Nanobody swaps against the nitrogenase-protective protein NifW

The surface covered by the binder lies on the Vibrio protein NifW (possibly one domain of it), a protein associated with protecting nitrogenase. Its helices supply M41, Y44, L45, S48, D59, K62, A63, I66 and Q70, and its loops supply M49, E50, K51, H55, N75, E76, L77 and A78. It is a mixed surface: greasy patches sit beside acidic E50 and D59 and basic K51 and K62.

Target: MNDRQKQQISALSSAEDFCEYFGIEYSKILLQTKRIPLLRMYHYLLASMEKETEHSFTDYQKALRIAYRQIEKGNELAFNPSNCDGCSDCD

The binder is a nanobody, a single antibody domain that reaches its target mainly through three loops, CDR1, CDR2 and CDR3. Residues are numbered sequentially along each chain.

Starting design: QVQLVESGGGLVQPRGSLRLSCAASGFLFSLARISWYRQAPGKEREMVSTIGPVLDTTNYSDSVKGRFTISRDNAKNTVYLHMNSLKPEDTAVYYCNARSMGSNPWGQGTQVTVSS

Predicted starting complex, target first:
Amino acid sequence: MNDRQKQQISALSSAEDFCEYFGIEYSKILLQTKRIPLLRMYHYLLASMEKETEHSFTDYQKALRIAYRQIEKGNELAFNPSNCDGCSDCD
Amino acid sequence: QVQLVESGGGLVQPRGSLRLSCAASGFLFSLARISWYRQAPGKEREMVSTIGPVLDTTNYSDSVKGRFTISRDNAKNTVYLHMNSLKPEDTAVYYCNARSMGSNPWGQGTQVTVSS
Repeated sequence: MNDRQKQQISALSSAEDFCEYFGIEYSKILLQTKRIPLLRMYHYLLASMEKETEHSFTDYQKALRIAYRQIEKGNELAFNPSNCDGCSDCD
Repeated sequence: QVQLVESGGGLVQPRGSLRLSCAASGFLFSLARISWYRQAPGKEREMVSTIGPVLDTTNYSDSVKGRFTISRDNAKNTVYLHMNSLKPEDTAVYYCNARSMGSNPWGQGTQVTVSS
């Protein structure tokens, strides 16, 4: 992504802002109740994506769509401290 | 609760083909990086292939590149390893491994034997 897109993304603050920027159709009620697990899952996916080049708009969009679909299905995982192998406070 | 089950191993002739499956349960499969490893008798376990979340980015060891293909089906919670042009050197127990939020499970393995 270019520097302008990076600046636009850094200005996003709410889950609704992210969905609107990336063109994800969403339920307002779902985001109002599930904002935190959605953003945790999204951040995990962004950190877990591997690519030789910089991630594109489409890469961010795919990650958000996957996270939203999981929350929509009721598969909300609270941040689990033990998901960090070798981290003593992850347990 | 978190489980990976490999299947599809067996005895095959040289230059033959085989498809391994890794079925997952008990975790959010679509969030996971899935890898195949193998261990031949008397050797250390080695990475064969991996497929990442979201982008389905694939990687292969040099020894299998061009002959093996990894793919995933998130709807079925399954990863496949299509093995073509098999050689006796490919004989090993093949293991599936996942890395996702809060877990890093291994399967129990499936035996692949390529007869000479």

Every structure and every outcome here is computed by a prediction model; none has been measured, and whether any of these designs really binds is unknown. The model cannot place the starting design on the target with confidence. Each round tests one or more swaps on the running best, which at first is the starting design.

Round 1. Two CDR1 residues change together: L to I at position 28 and S to R at position 30. What happens? Result: the pair scores above the start and is predicted to improve binding, so both swaps are carried forward. The start offers no reliable contacts for comparison. In the new model, the binder's I28 rests against Q70 and N75 of the target, while R30 lies along I66. R30 is also near K62, and two positive charges should repel, so any benefit probably comes from packing rather than charge. The two swaps cannot be credited separately here.

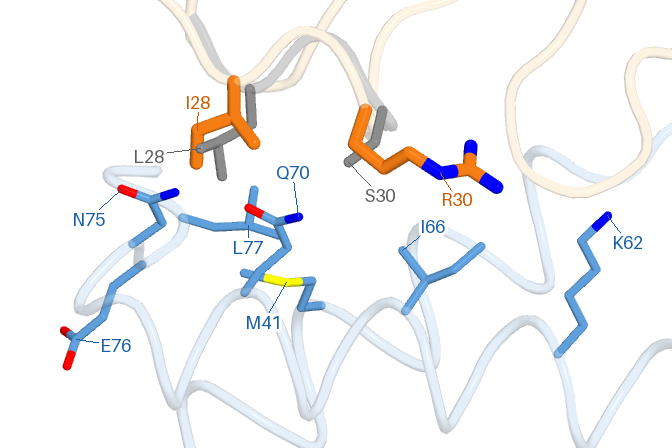
Close-up of L to I at position 28 and S to R at position 30, with the old side chains gray, the new ones orange and the target's M41, K62, I66, Q70, N75, E76 and L77 blue. Only one of the repeated predictions is pictured each time, with dashes for its possible hydrogen bonds; the discussion ignores those that don't recur across predictions.

Round 2. Binder residue L31, also in CDR1, becomes aromatic: L to F at position 31. Does the larger ring suit this spot? Result: it scores far below the running best, which stays unchanged. L31 had packed against the target's M41, L45 and L77; with F31, the model no longer gives a trustworthy placement. Phenylalanine is greasy too, so its bulk is the likelier problem.

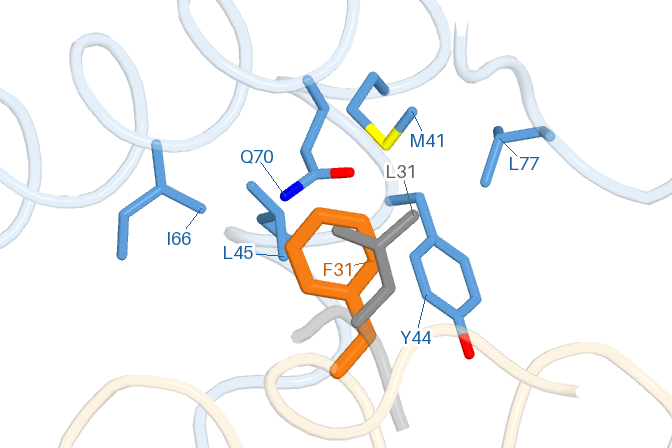
Close-up of L to F at position 31, near the target's M41, Y44, L45, I66, Q70 and L77.

Round 3. The same L to F at position 31 is now paired with R to N at position 33, again in CDR1. How does the double swap fare? Result: binding is predicted to be severely impaired, and the running best stays. Before the change, R33 formed a salt bridge with the target's E50; asparagine has no charge with which to do so. However, F31 alone already brought a large drop and an unreliable pose, so the share due to N33 remains unknown.

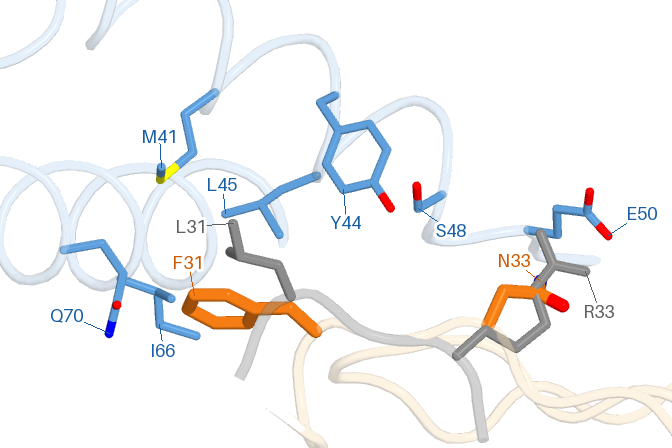
Close-up of L to F at position 31 and R to N at position 33, near the target's M41, Y44, L45, S48, E50, I66 and Q70.

Round 4. In CDR2, a greasy side chain gives way to a polar one: V to Q at position 54. Can the site accept it? Result: the variant scores far below the running best and is set aside. V54 had touched the target's L45, M49, K62, A63 and I66, and its backbone had hydrogen-bonded to K62. Q54 has no dependable pose. A likely reason is that a polar side chain is poorly matched to so many greasy neighbors.

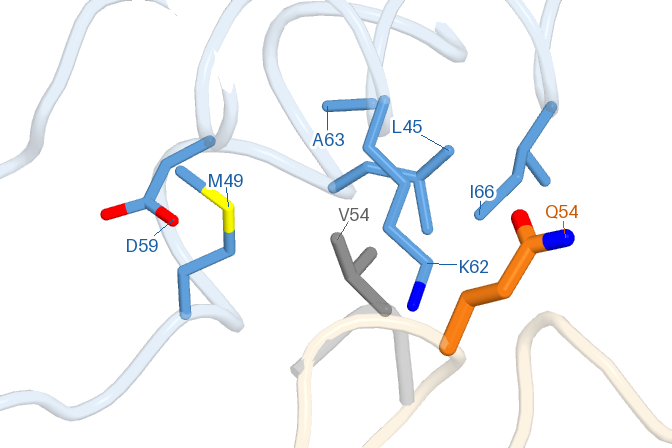
Close-up of V to Q at position 54, laid onto the earlier design's pose, near the target's L45, M49, D59, K62, A63 and I66.

Round 5. Position 31 changes shape but hardly its size or greasiness: L to I. Is that enough to matter? Result: yes, by a wide margin; it scores far above the running best and replaces it. I31 keeps its contacts with the target's M41 and L45, exchanges L77 for Y44, and gains a hydrogen bond from its backbone to Y44. Since both side chains are greasy and alike in size, the difference probably lies in fit.

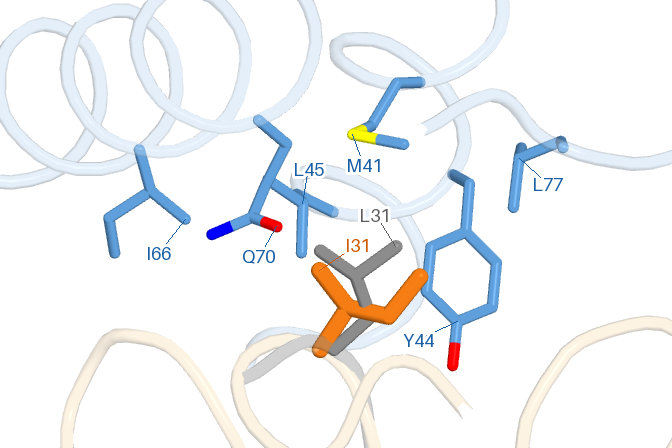
Close-up of L to I at position 31, near the target's M41, Y44, L45, I66, Q70 and L77.

Round 6. CDR3 receives a large aromatic: M to W at position 101. Does more surface mean a better score? Result: the score is essentially level, so the running best is kept. M101 touched the target's Y44 and L77. W101 holds both, adds A78 and P81, and hydrogen-bonds to the backbone of A78. The contacts do not explain why these additions bring no predicted gain.

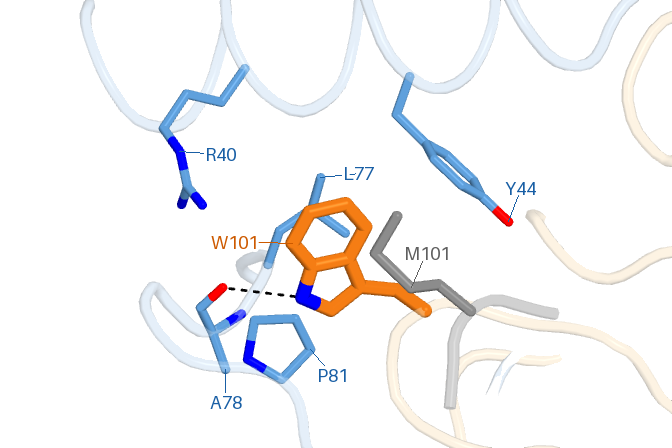
Close-up of M to W at position 101, near the target's R40, Y44, L77, A78 and P81.

Round 7. One residue from the first round is reversed by itself: I to L at position 28. Does it matter? Result: it is predicted to impair binding, and I28 stays. Isoleucine met both Q70 and N75 of the target, whereas leucine meets only N75, although the binder's I31 now reaches Q70. With size and greasiness nearly equal, shape is the probable cause.

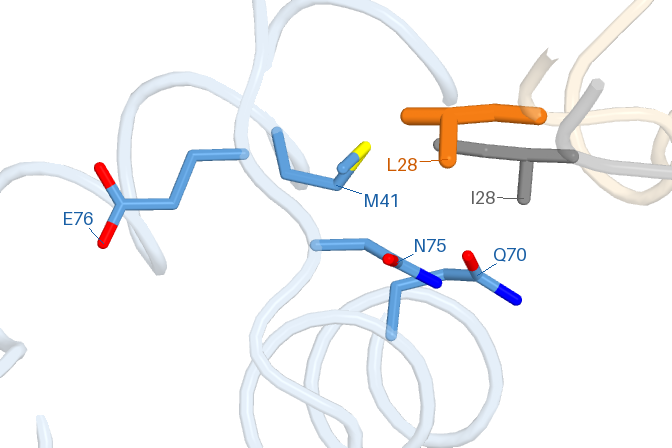
Close-up of I to L at position 28, near the target's M41, Q70, N75 and E76.

Round 8. A charged CDR1 side chain becomes aromatic: R to Y at position 30. Does removing the positive charge near the target's K62 help? Result: no; the variant scores far below the running best, which holds. Y30 touches Q70 instead of I66, and the whole pose shifts. The binder's F27 picks up N75, but I28 loses both Q70 and N75, and I31 loses M41. The damage seems to come from the displaced loop, more than offsetting any relief from repulsion.

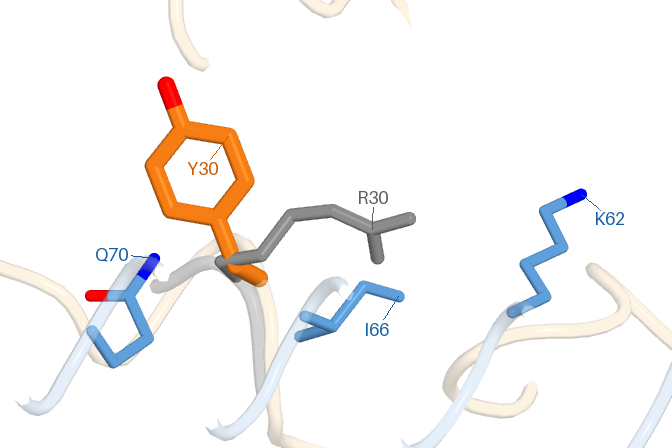
Close-up of R to Y at position 30, near the target's K62, I66 and Q70.

Round 9. R to Y at position 30 is tried again, this time with R to Y at position 99 in CDR3. Does the second tyrosine change the picture? Result: binding is again predicted to be much weaker, and neither swap is kept. Locally the contacts look rich: Y30 touches I66 and Q70 and hydrogen-bonds to Q70, while the backbone of Y99 hydrogen-bonds to Y44, which R99 had scarcely met. Yet the pose moves, and the binder's R33 and T57 both lose packing against E50. That loss may outweigh the gains, though the effect of Y99 cannot be isolated.

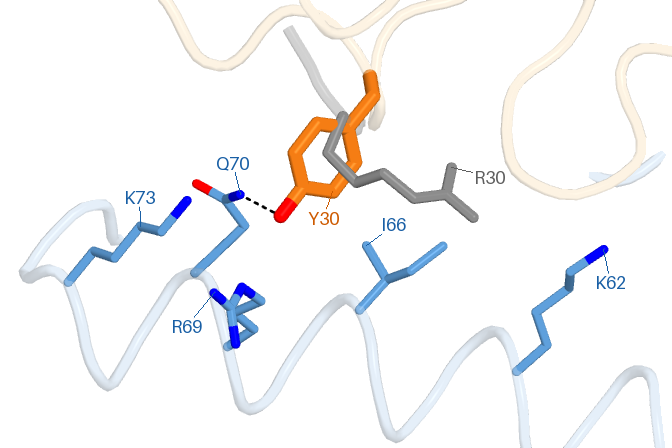
Close-up of R to Y at position 30, near the target's K62, I66, R69, Q70 and K73.

Round 10. The charge is now kept while the side chain changes: R to K at position 30. Is a positive charge all this position needs? Result: apparently not, since lysine scores below arginine and the running best remains. K30 still packs on the target's I66, but the pose shifts. The backbone of R99 gains a hydrogen bond to Y44 and M101 gains R40 and M41, while R33 loses its packing on E50. Charge alone, then, does not replace arginine.

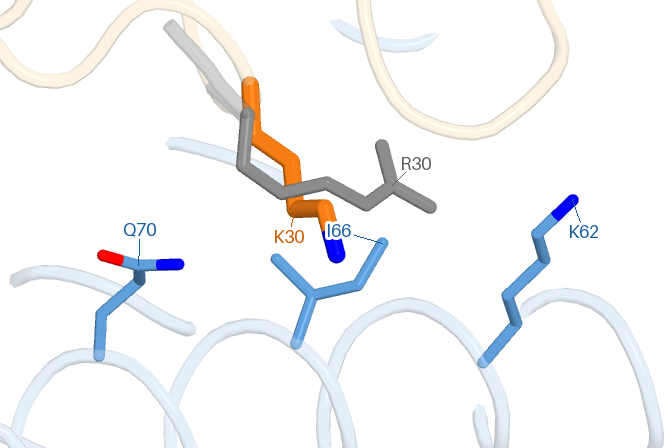
Close-up of R to K at position 30, near the target's K62, I66 and Q70.

Round 11. Two neighbors change at once: R to G at position 30 and I to F at position 31. What becomes of CDR1? Result: the pair scores far below the running best and is dropped, with no reliable placement for either residue. Glycine has no side chain to lie along I66, and phenylalanine is bulkier than isoleucine. F31 beside R30 was already the failing design of round 2, so the added harm from G30, if any, cannot be judged.

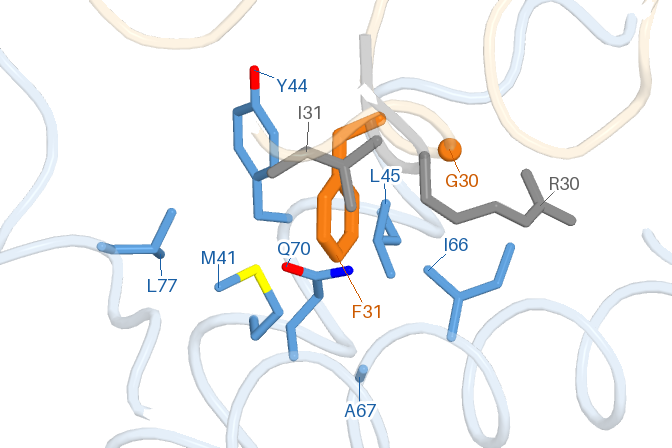
Close-up of R to G at position 30 and I to F at position 31, near the target's M41, Y44, L45, I66, A67, Q70 and L77.

Round 12. In CDR2, one small polar residue replaces another: T to N at position 57. Are they interchangeable? Result: not quite; the swap is predicted to impair binding, and T57 stays. Both side chains hydrogen-bond to the backbone of the target's E50, but only threonine also packs against that residue. Threonine's methyl group, which asparagine lacks, may account for the difference.

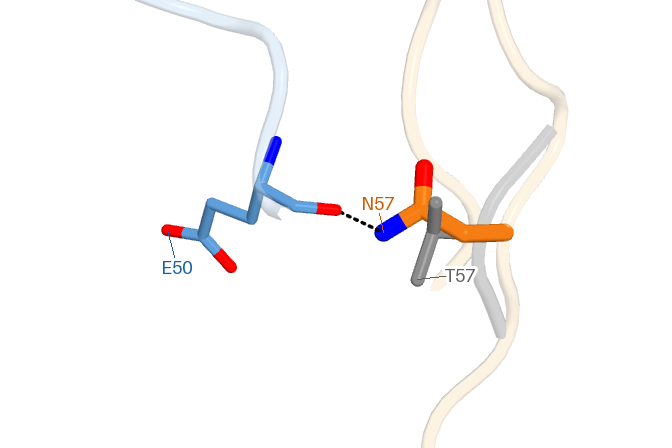
Close-up of T to N at position 57, near the target's E50.

Round 13. Two CDR1 swaps arrive together: I to L at position 31 and R to G at position 33. Can the loop absorb both? Result: it scores far below the running best, and the pose is no longer dependable. I31 had contacted M41, Y44 and L45; R33 had formed a salt bridge with E50 and hydrogen-bonded to the backbone of S48. Leucine at 31 was much the weaker choice in round 5, but it still had a confident pose there. Losing the charged side chain at 33 therefore probably adds harm, of unknown size.

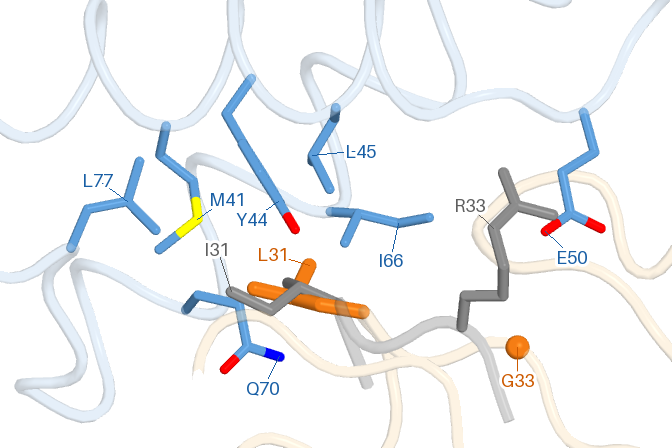
Close-up of I to L at position 31 and R to G at position 33, near the target's M41, Y44, L45, E50, I66, Q70 and L77.

Round 14. A CDR2 side chain is trimmed: L to V at position 55. Does the shorter one still do the job? Result: it scores below the running best, so leucine is retained. L55 touched the target's M49, K51 and D59; V55 misses K51, and the nearby T57 loses its hydrogen bond to the backbone of E50. Valine's smaller size plausibly explains the lost reach.

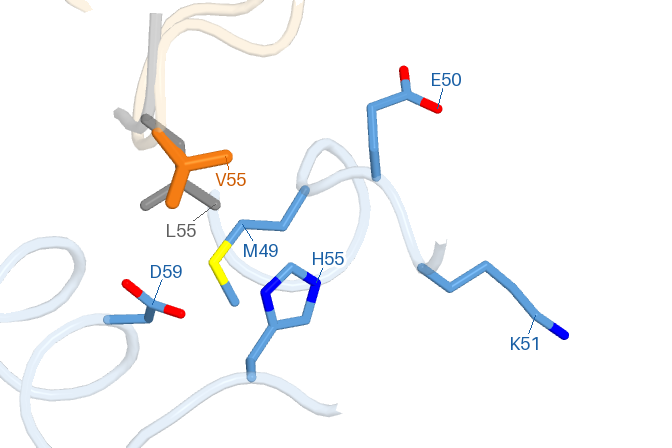
Close-up of L to V at position 55, near the target's M49, E50, K51, H55 and D59.

Round 15. CDR3 changes again at the position tested in round 6: M to P at position 101. What does proline do? Result: it scores above the running best and takes its place. P101 touches the same two target residues as M101 did, Y44 and L77, so the contacts do not explain the predicted improvement.

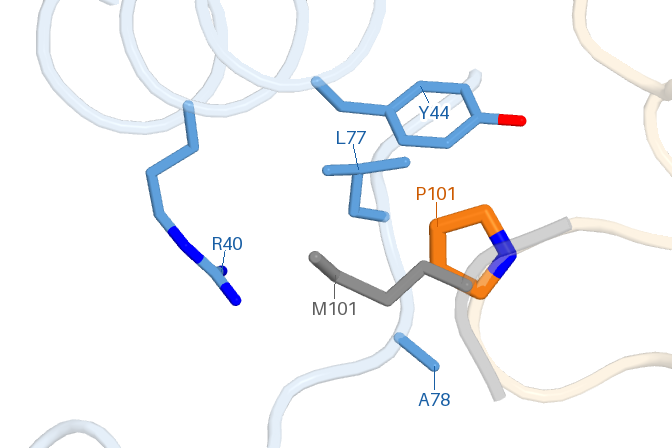
Close-up of M to P at position 101, near the target's R40, Y44, L77 and A78.

Round 16. A greasy CDR1 residue becomes charged: I to R at position 28. Is a new hydrogen bond worth the exchange? Result: the model says no; binding is predicted to be weaker, and I28 remains. R28 keeps N75 and hydrogen-bonds to the backbone of E76, but gives up Q70. The binder's R30 also loses Q70, while I31 gains it. The new polar contact apparently does not repay the loss of isoleucine's packing.

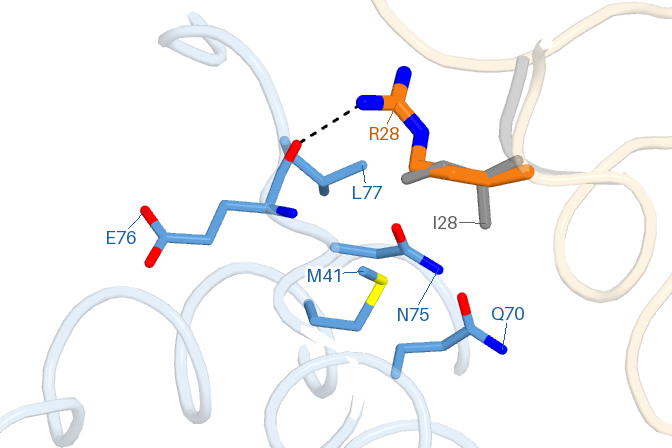
Close-up of I to R at position 28, near the target's M41, Q70, N75, E76 and L77.

The overall best is the design from round 15, carrying I28, R30, I31 and P101. It scores far above the start, and its predicted interface is confident.

Final design: QVQLVESGGGLVQPRGSLRLSCAASGFIFRIARISWYRQAPGKEREMVSTIGPVLDTTNYSDSVKGRFTISRDNAKNTVYLHMNSLKPEDTAVYYCNARSPGSNPWGQGTQVTVSS

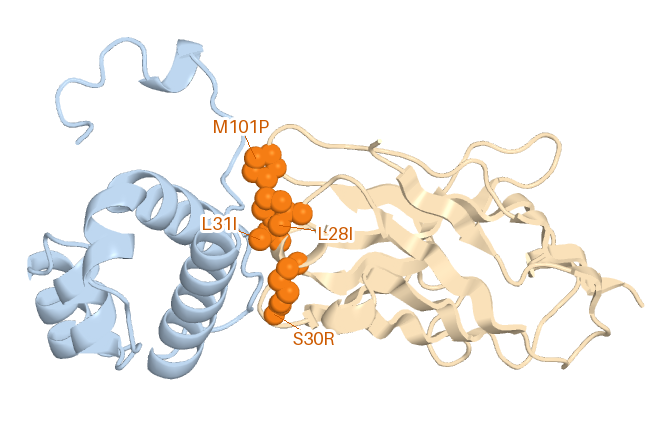
The whole final complex, with the target pale blue, the binder pale orange and the side chains that differ from the start shown as orange spheres.

What does this target want from a binder? The predictions favor a CDR1 with isoleucine at 31, set against M41, Y44 and L45; leucine is much weaker there, and phenylalanine should be avoided. They favor isoleucine at 28, beside Q70 and N75, over leucine or arginine. At 30 they favor arginine, packed on I66 and Q70 despite nearby K62; lysine is worse, and tyrosine much worse in both rounds that tried it. Arginine at 33 pairs with acidic E50 and is best kept, though it was only ever changed alongside position 31.

In CDR2, the predictions favor a greasy valine at 54, amid L45, M49, A63 and I66, rather than polar glutamine. Leucine at 55 reaches K51 where valine does not, and threonine at 57 both packs on E50 and bonds to its backbone. In CDR3, proline at 101 is preferred against Y44 and L77, for reasons the contacts leave open, while tryptophan offers no advantage over methionine. The broader caution is that a new contact is no guarantee of a better score, especially when it shifts the pose or costs contacts elsewhere.